The target is an HTH marR-type domain-containing protein from Hyphomicrobiales.

Target sequence: MAEARKPGFSDCNNATLRRAARSLGRFYDDALAPSGLKGTQFGLLFQIHIGDEPAMGTIAEALIMDLSALGHTLKPLIRDGYVETFADKDDRRVKRVRLTPRGQAKLDEALEFWSIAQQQFEKKVGAEQAAKLRAALDAVADLDLEMPTAALSP

Starting minibinder: MSREEIIRIVLERLEEARRKGLPIFQQKSGTPAYYAFLDSGAVVLIVYNPKKKKVKVSSARYPPELLERIKKRALEIFESQ

Predicted starting complex, target first:
Amino acid sequence: MAEARKPGFSDCNNATLRRAARSLGRFYDDALAPSGLKGTQFGLLFQIHIGDEPAMGTIAEALIMDLSALGHTLKPLIRDGYVETFADKDDRRVKRVRLTPRGQAKLDEALEFWSIAQQQFEKKVGAEQAAKLRAALDAVADLDLEMPTAALSP
Amino acid sequence: MSREEIIRIVLERLEEARRKGLPIFQQKSGTPAYYAFLDSGAVVLIVYNPKKKKVKVSSARYPPELLERIKKRALEIFESQ
């Protein structure tokens, strides 16, 4: 009898999630390639748009990114003229971001490629199962996960 | 497809998405976003900011004057309770 089974990560919550994220990320990157954006860049433009000129900290929190990673991701988008930063009108120590007109046009273009990825994925998985997957992932993302110090003690 | 028909379809899909609870939003940011997918492959993105009572509408396919008409109608929908 064949003993071949899925890789040994079937019970690890972290490994299962990361394997799926890599697979889905490549799928969306491929769909978005004609726009010139990676999925992470598209997501950042989208978050800036829906956040209505958000503070840098607000974006970082929304994307569950540290600030240095966010800055690294923003740098090429600023260089290419899609995003600009500016000081908050009420507190000049707060840095905000917004889409330029060129960035808005790029987001709109990318949305059409993204919609193809959405449709193709849901065709493969089923719309109901895709919705269940998103709900489960949102629940994990919304948890306040902190490892209690006591759990690590002898 | 006429401009009036595009507007009607987009608004119908907005109402449907709202009823099904499918906005993309983050609880801390509180800015719901909706998509209308049309048979042509066009996407219309609608974002509502309830604090500012403002709607943004965008699409790669449609001219600003059509998007502005959609924006005014969407704002009426969001503000009508």
């Amino acid at each position: 009898m064949a003993e071949a089974r899925k890789p040994g990560f079937s019970d690890c919550n972290n490994a299962t999630l990361r394997r799926a994220a890599r697979s889905l990320g490549r799928f969306y990157d491929d769909a978005l390639a004609p726009s010139g954006l990676k999925g992470t860049q598209f997501g950042l433009l989208f978050q800036i748009h829906i956040g209505d000129e958000p503070a840098m900290g607000t974006i970082a929190e929304a994307l569950i990114m540290d600030l240095s990673a966010l800055g690294h991701t923003l740098k090429p988008l600023i260089r290419d003229g899609y995003v600009e930063t500016f000081a908050d009108k009420d507190d000049r120590r707060v840095k905000r971001v917004r889409l330029t007109p060129r960035g808005q046009a790029k987001l709109d273009e990318a949305l059409e490629f993204w919609s193809i990825a959405q449709q193709q994925f849901e065709k493969k998985v089923g719309a109901e199962q895709a919705a269940k997957l998103r709900a489960a992932l949102d629940a994990v993302a919304d948890l306040d996960l902190e490892m209690p110090t006591a759990a690590l003690s002898p | 497809m006429s401009r009036e028909e595009i507007i009607r379809i987009v608004l119908e899909r907005l109402e449907e998405a709202r009823r099904k609870g499918l906005p993309i939003f983050q609880q801390k940011s509180g800015t719901p976003a909706y998509y209308a997918f049309l048979d042509s492959g066009a996407v219309v993105l609608i974002v509502y900011n309830p604090k500012k009572k403002k709607v943004k509408v965008s699409s790669a396919r449609y001219p600003p004057e059509l998007l502005e008409r959609i924006k005014k109608r969407a704002l009426e929908i969001f503000e009508s309770q």

Every structure and every change in binding described here comes from prediction, not measurement.

## Trial 1

Is the binder's p.Leu45Val variant expected to keep, gain or lose binding?

It is likely to lose binding, so the starting design stays. Like leucine, valine rests against the target's Phe46 and Leu111, so the contacts alone do not explain the loss. The shorter side chain may fill this hydrophobic patch less well.

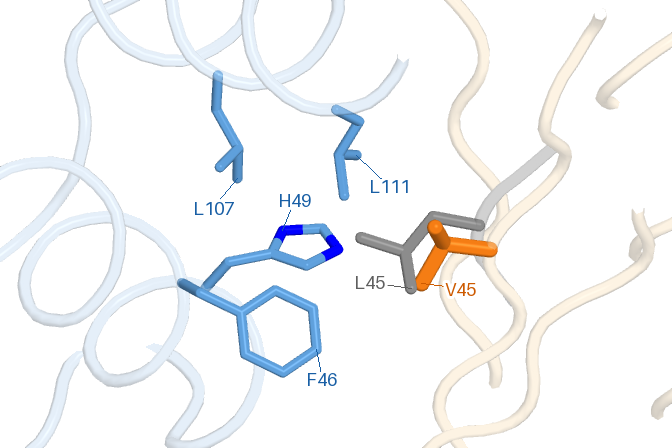
The p.Leu45Val swap, with the old side chain gray, the new one orange, and target Phe46, His49, Leu107 and Leu111 blue. Here and below, any dashes link polar atoms that lie close in one sampled model; a bond that most other predictions lack is treated as absent in the text.

## Trial 2

Does p.Ile24Met make the binder stick better?

Yes, predicted binding improves, and this becomes the best design so far. Ile24 touches the target's Phe46, whereas Met24 has no lasting target contact in this model, which leaves the gain unexplained.

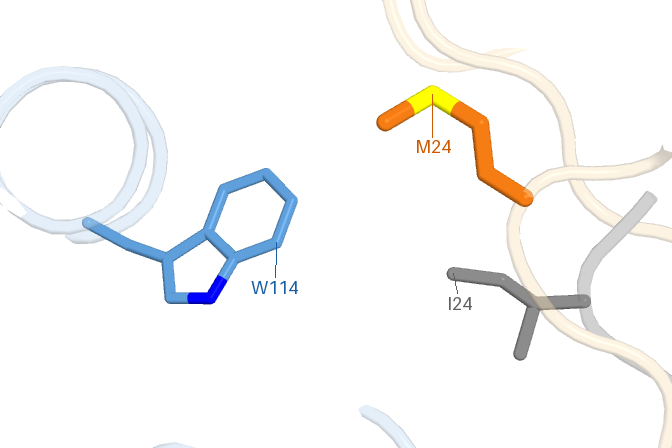
The p.Ile24Met swap near target Trp114, with the old binder overlaid on the new pose.

## Trial 3

Would p.Gln27Met/p.Leu45Ile/p.Lys54Glu disrupt binding?

Yes, predicted binding falls sharply. Beforehand, Leu45 nestles against the target's Phe46, His49 and Leu111, Gln27 grazes its Gln47, and Lys54 has no stable partner. The variant cannot be placed reliably on the target. Isoleucine's branching near the backbone may fit poorly, but no single swap can be blamed.

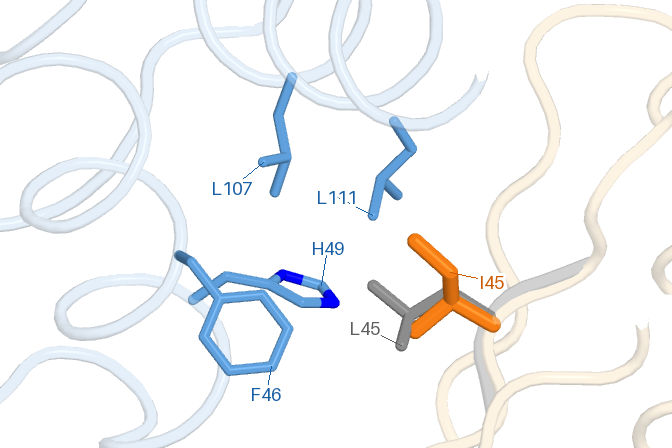
The p.Leu45Ile swap near target Phe46, His49 and Leu111, with the variant overlaid on the earlier pose.

## Trial 4

Is p.Lys56Leu positive, negative or null for affinity?

Negative, by prediction. Lys56 lies against the target's His49, hydrogen-bonds to that residue's backbone and forms a salt bridge with target Asp52. Leucine keeps only the packing. Binder Lys54 now touches Asp52, but apparently cannot make up for the lost polar bonds.

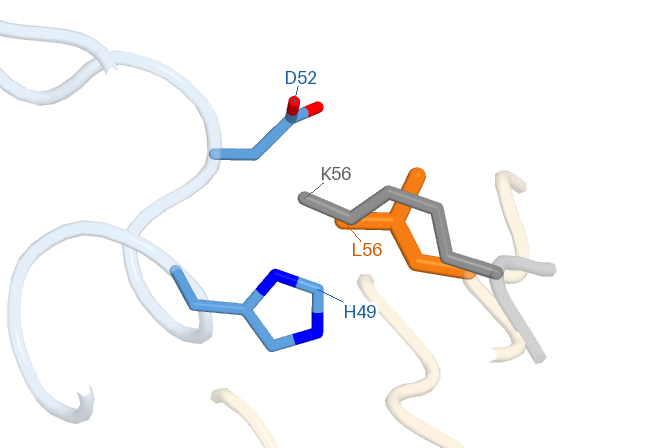
The p.Lys56Leu swap beside target His49 and Asp52.

## Trial 5

Would I regret ordering p.Phe25Leu/p.Tyr35Val/p.Lys56Val?

Probably, since modelled binding gets worse. Leu25 retains the target's Phe46 and Trp114, but Val35 keeps only Trp114, losing Phe46 and Leu111. Val56 still touches target His49 without lysine's hydrogen bond or salt bridge. Together these losses seem to outweigh a new salt bridge from binder Lys28 to target Asp142.

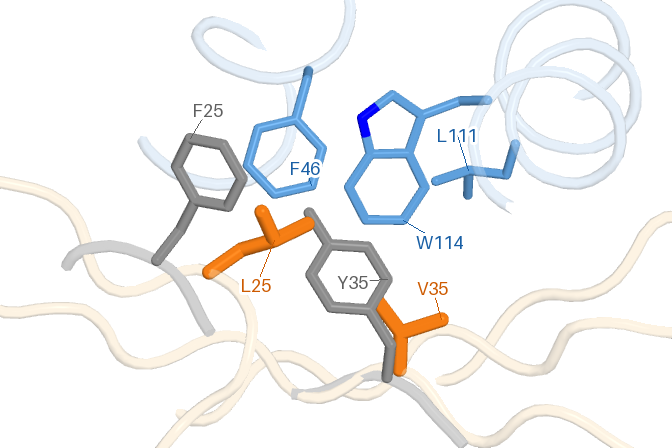
The p.Phe25Leu/p.Tyr35Val swaps beside target Phe46, Leu111 and Trp114.

## Trial 6

Should p.Phe37His/p.Leu45Asn/p.Lys52His keep, gain or lose binding?

It is expected to lose binding. Position 37 trades packing against the target's Trp114, Ser115 and Gln119 for a hydrogen bond to Ser115. Asn45 hydrogen-bonds to target His49 and keeps Leu111 but loses Phe46, while His52 gives up the salt bridge to target Asp52. New hydrogen bonds may not repay the lost packing and charge pairing.

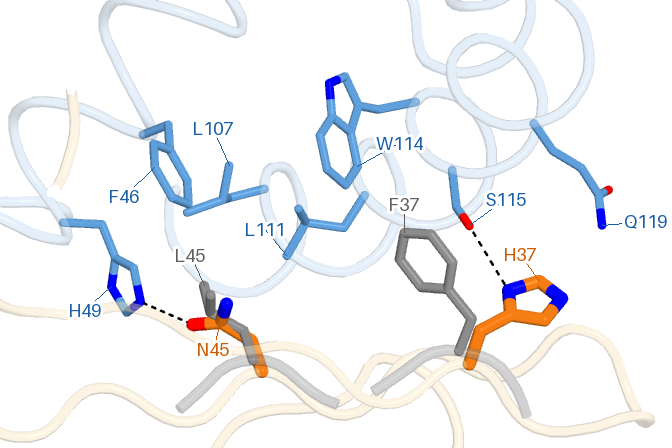
The p.Phe37His/p.Leu45Asn swaps among target Phe46, His49, Leu111, Trp114, Ser115 and Gln119.

## Trial 7

Does p.Leu45Glu tighten the binder's hold?

No, computed binding is far worse, and no dependable bound arrangement emerges. Leucine sits against the target's Phe46, His49 and Leu111. Burying a negative charge in that largely hydrophobic setting is probably costly, because glutamate must shed its surrounding water.

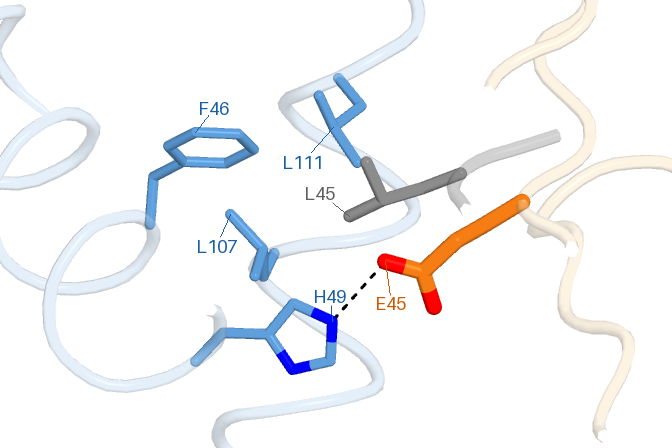
The p.Leu45Glu swap beside target Phe46, His49, Leu107 and Leu111.

## Trial 8

Would binding be disrupted by p.Thr31Leu/p.Lys56Tyr/p.Arg61Tyr?

Yes, severely, according to the prediction. Thr31 only brushes the target's Ile50, but Lys56 and Arg61 form salt bridges with its Asp52 and Glu112, respectively. Removing both positive charges is a plausible cause, though the variant's placement is too uncertain to show new contacts.

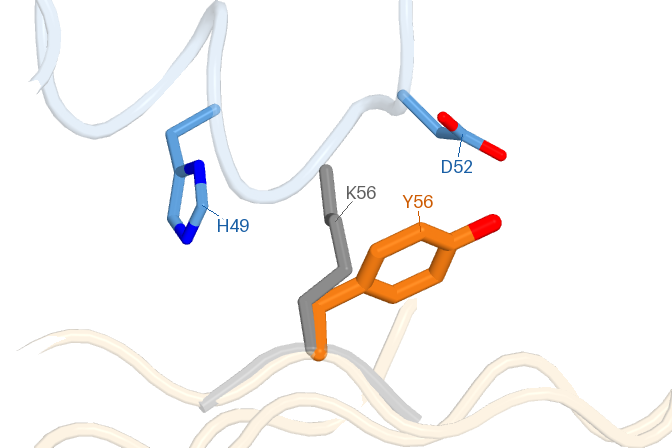
The p.Lys56Tyr swap near target His49 and Asp52, with the variant overlaid on the earlier pose.

## Trial 9

How does p.Leu45Phe rate for affinity: positive, negative or null?

Negative is the expectation. Phenylalanine keeps leucine's contacts with the target's Phe46, His49 and Leu111 and also reaches Ile50. Touching more need not mean fitting better, and the rigid ring may crowd a space that suits leucine.

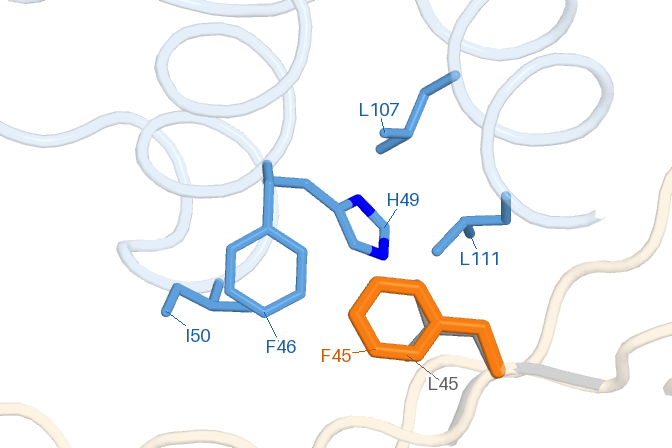
The p.Leu45Phe swap among target Phe46, His49, Ile50 and Leu111.

## Trial 10

Is p.Thr31Ile something I'd regret ordering?

Not really, as predicted binding is about the same, though the swap is not kept. Both side chains merely skim the target's Ile50, so the extra hydrophobic surface probably has little to rest against.

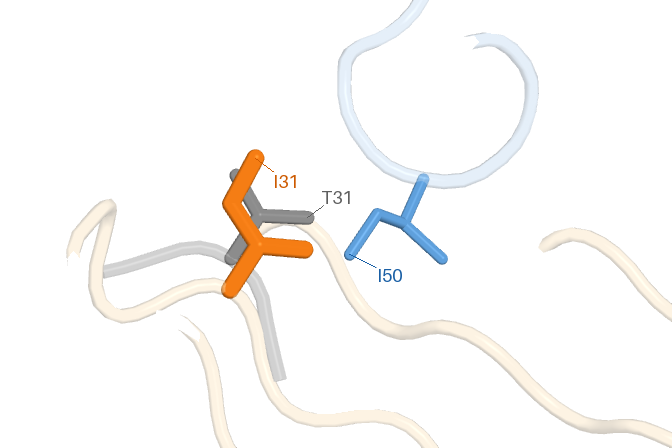
The p.Thr31Ile swap beside target Ile50.

## Trial 11

Is p.Gln27Gly likely to keep, gain or lose binding?

It is expected to keep it, and the best design so far stands. Glutamine's faint contact with the target's Gln47 disappears with glycine, suggesting that it contributes little.

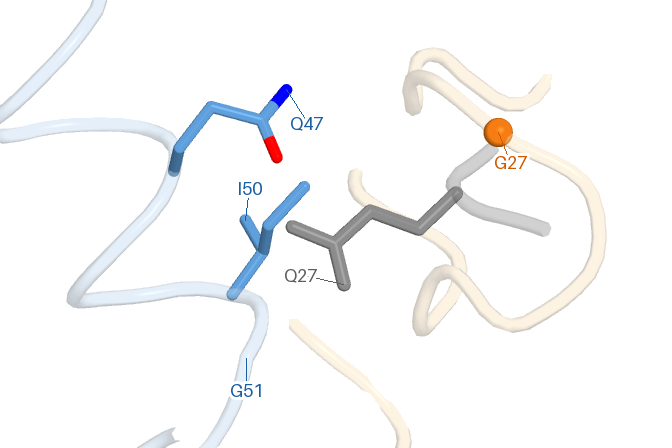
The p.Gln27Gly swap near target Gln47, Ile50 and Gly51.

## Trial 12

Does the binder stick better with p.Gln27His/p.Val43Lys/p.Ser58Tyr?

No, modelled binding is much worse, with no convincing fit to the target. Gln27 is peripheral, but Val43 presses against the target's Leu111 and Glu112, and Ser58 hydrogen-bonds to its Gln104 and Asp108. A long, charged lysine and a bulky tyrosine may overfill these sites, although their effects cannot be separated.

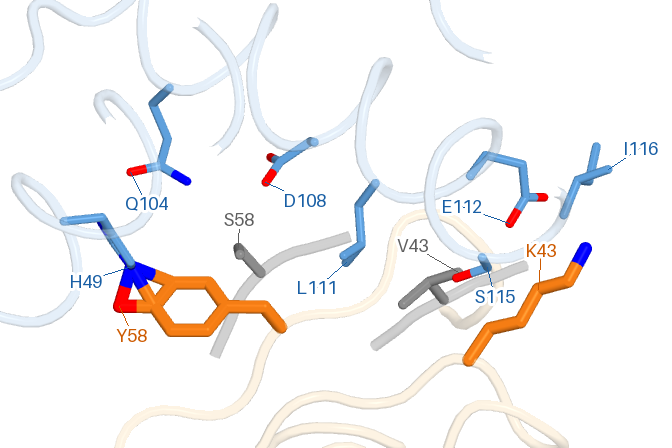
The p.Val43Lys/p.Ser58Tyr swaps among target Gln104, Asp108, Leu111 and Glu112.

## Trial 13

Would p.Gly41Arg/p.Val47Tyr/p.Lys52Tyr disturb binding?

Yes, a large loss is predicted. Before the swaps, Gly41 lightly touches the target's Glu112 and Ser115, Val47 leans on its Ile50, and Lys52 pairs with its Asp52. Afterwards the binder's position is unresolved. Added bulk and the missing salt bridge could both contribute.

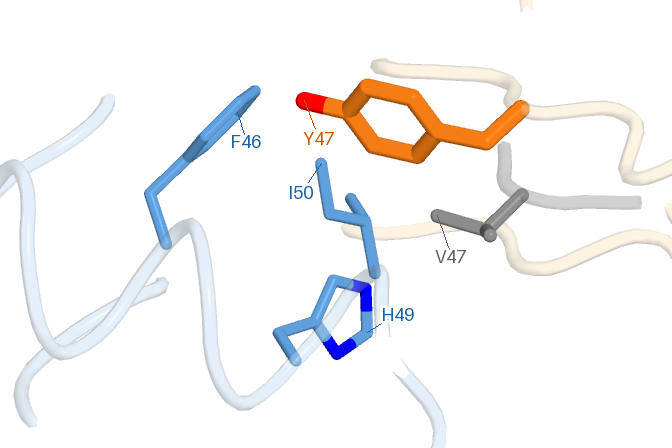
The p.Val47Tyr swap beside target Phe46, His49 and Ile50.

## Trial 14

Is p.Tyr35Glu/p.Ala42Thr/p.Lys54Ile positive, negative or null for affinity?

Strongly negative, as computed. Tyr35 lies against the target's Phe46, Leu111 and Trp114, whereas Glu35 scarcely reaches Phe46. Position 42 still grazes target Glu112, and position 54 still lacks a lasting contact. Replacing an aromatic ring with a charge on a hydrophobic surface is the likeliest cause, but that swap is not tested alone.

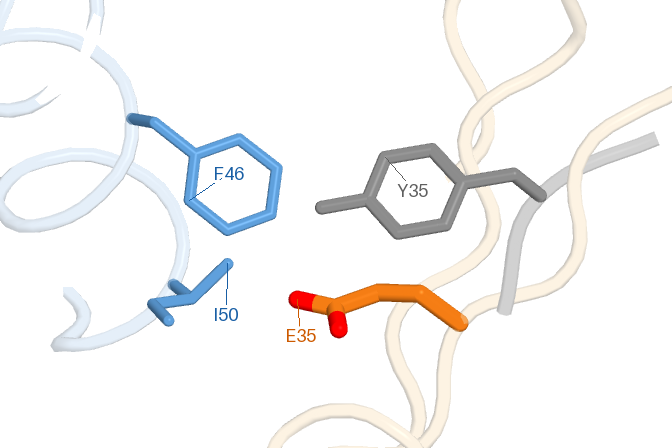
The p.Tyr35Glu swap near target Phe46 and Ile50, with the old binder overlaid on the new pose.

## Trial 15

Would I be sorry to have ordered p.Gln27Leu/p.Phe37Leu/p.Lys53Gly?

No, predicted binding improves, making this the best design so far. Leu27 settles against the target's Ile50, where glutamine only brushed Gln47. Leu37 keeps target Gln119 but gives up Trp114 and Ser115, and position 53 has no stable contact either way. The new hydrophobic contact may help, but the gain belongs to the swaps as a set.

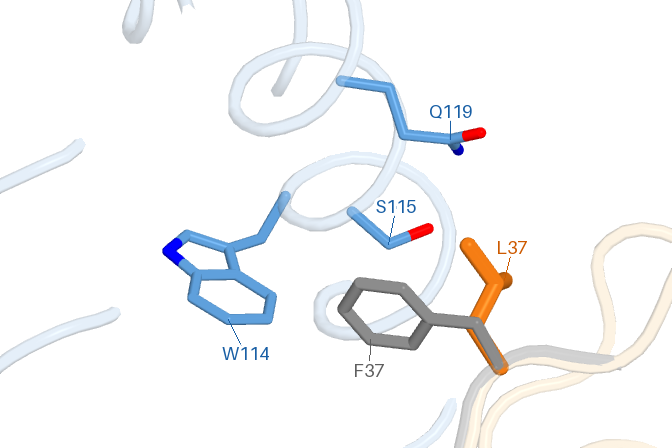
The p.Phe37Leu swap beside target Trp114, Ser115 and Gln119.

## Trial 16

Can p.Ile9Ala be expected to keep, gain or lose binding?

It is predicted to keep it, and the swap is not carried forward. Position 9 lies in the binder's first helix, where neither side chain steadily touches the target, which probably explains the indifference.

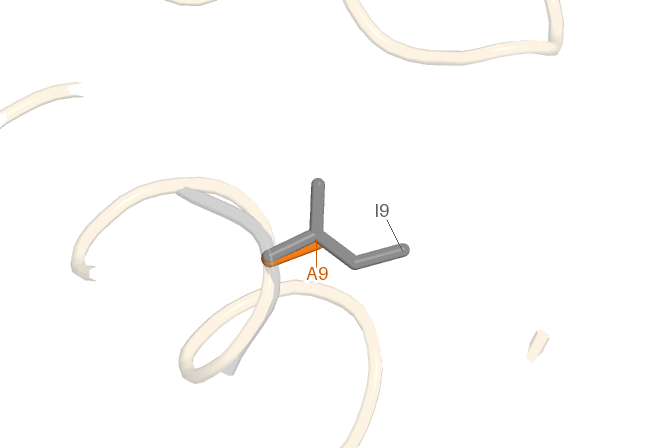
The p.Ile9Ala swap, with no target residue close enough to draw.

## The overall best

Which design comes out ahead?

It is the one from trial 15, carrying p.Ile24Met/p.Gln27Leu/p.Phe37Leu/p.Lys53Gly. Its predicted binding is far better than the starting design's, and its interface is modelled with confidence. In this model, binder Met24 does rest against the target's Phe46 and Trp114, while binder Lys56 holds target His49 without the salt bridge to Asp52.

Final sequence: MSREEIIRIVLERLEEARRKGLPMFQLKSGTPAYYALLDSGAVVLIVYNPKKGKVKVSSARYPPELLERIKKRALEIFESQ

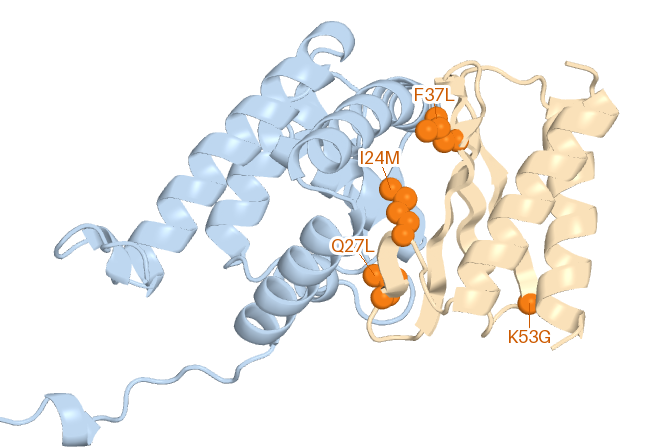
The whole final complex, with the target pale blue, the binder pale orange, and side chains that differ from the start as orange spheres.

What does this target want from a binder?

The predictions favor hydrophobic side chains on the binder's strands, covering the target's helical residues Phe46, Ile50, Leu111 and Trp114. Binder Met24, Phe25, Leu27, Ala33, Tyr35, Val43, Leu45 and Val47 supply that surface, with Leu37 reaching target Gln119. The clearest preference is for leucine at 45, where smaller valine, larger phenylalanine and charged glutamate each fare worse alone.

Around this patch, the predictions favor polar partners: binder Lys56 for the backbone of target His49, Lys52 and Arg61 for the target's acidic Asp52 and Glu112, and a small Ser58 for its Gln104 and Asp108. Of these, only Lys56 is tested alone. Binder positions 9 and 31 tolerate the single swaps tried.

Above all, the predictions argue against burying a charge at binder position 45 or removing the lysine at 56. Less directly, the combined swaps argue against losing the ring at 35, adding bulk at 41, 43, 47 or 58, and giving up the positive charges at 52 and 61.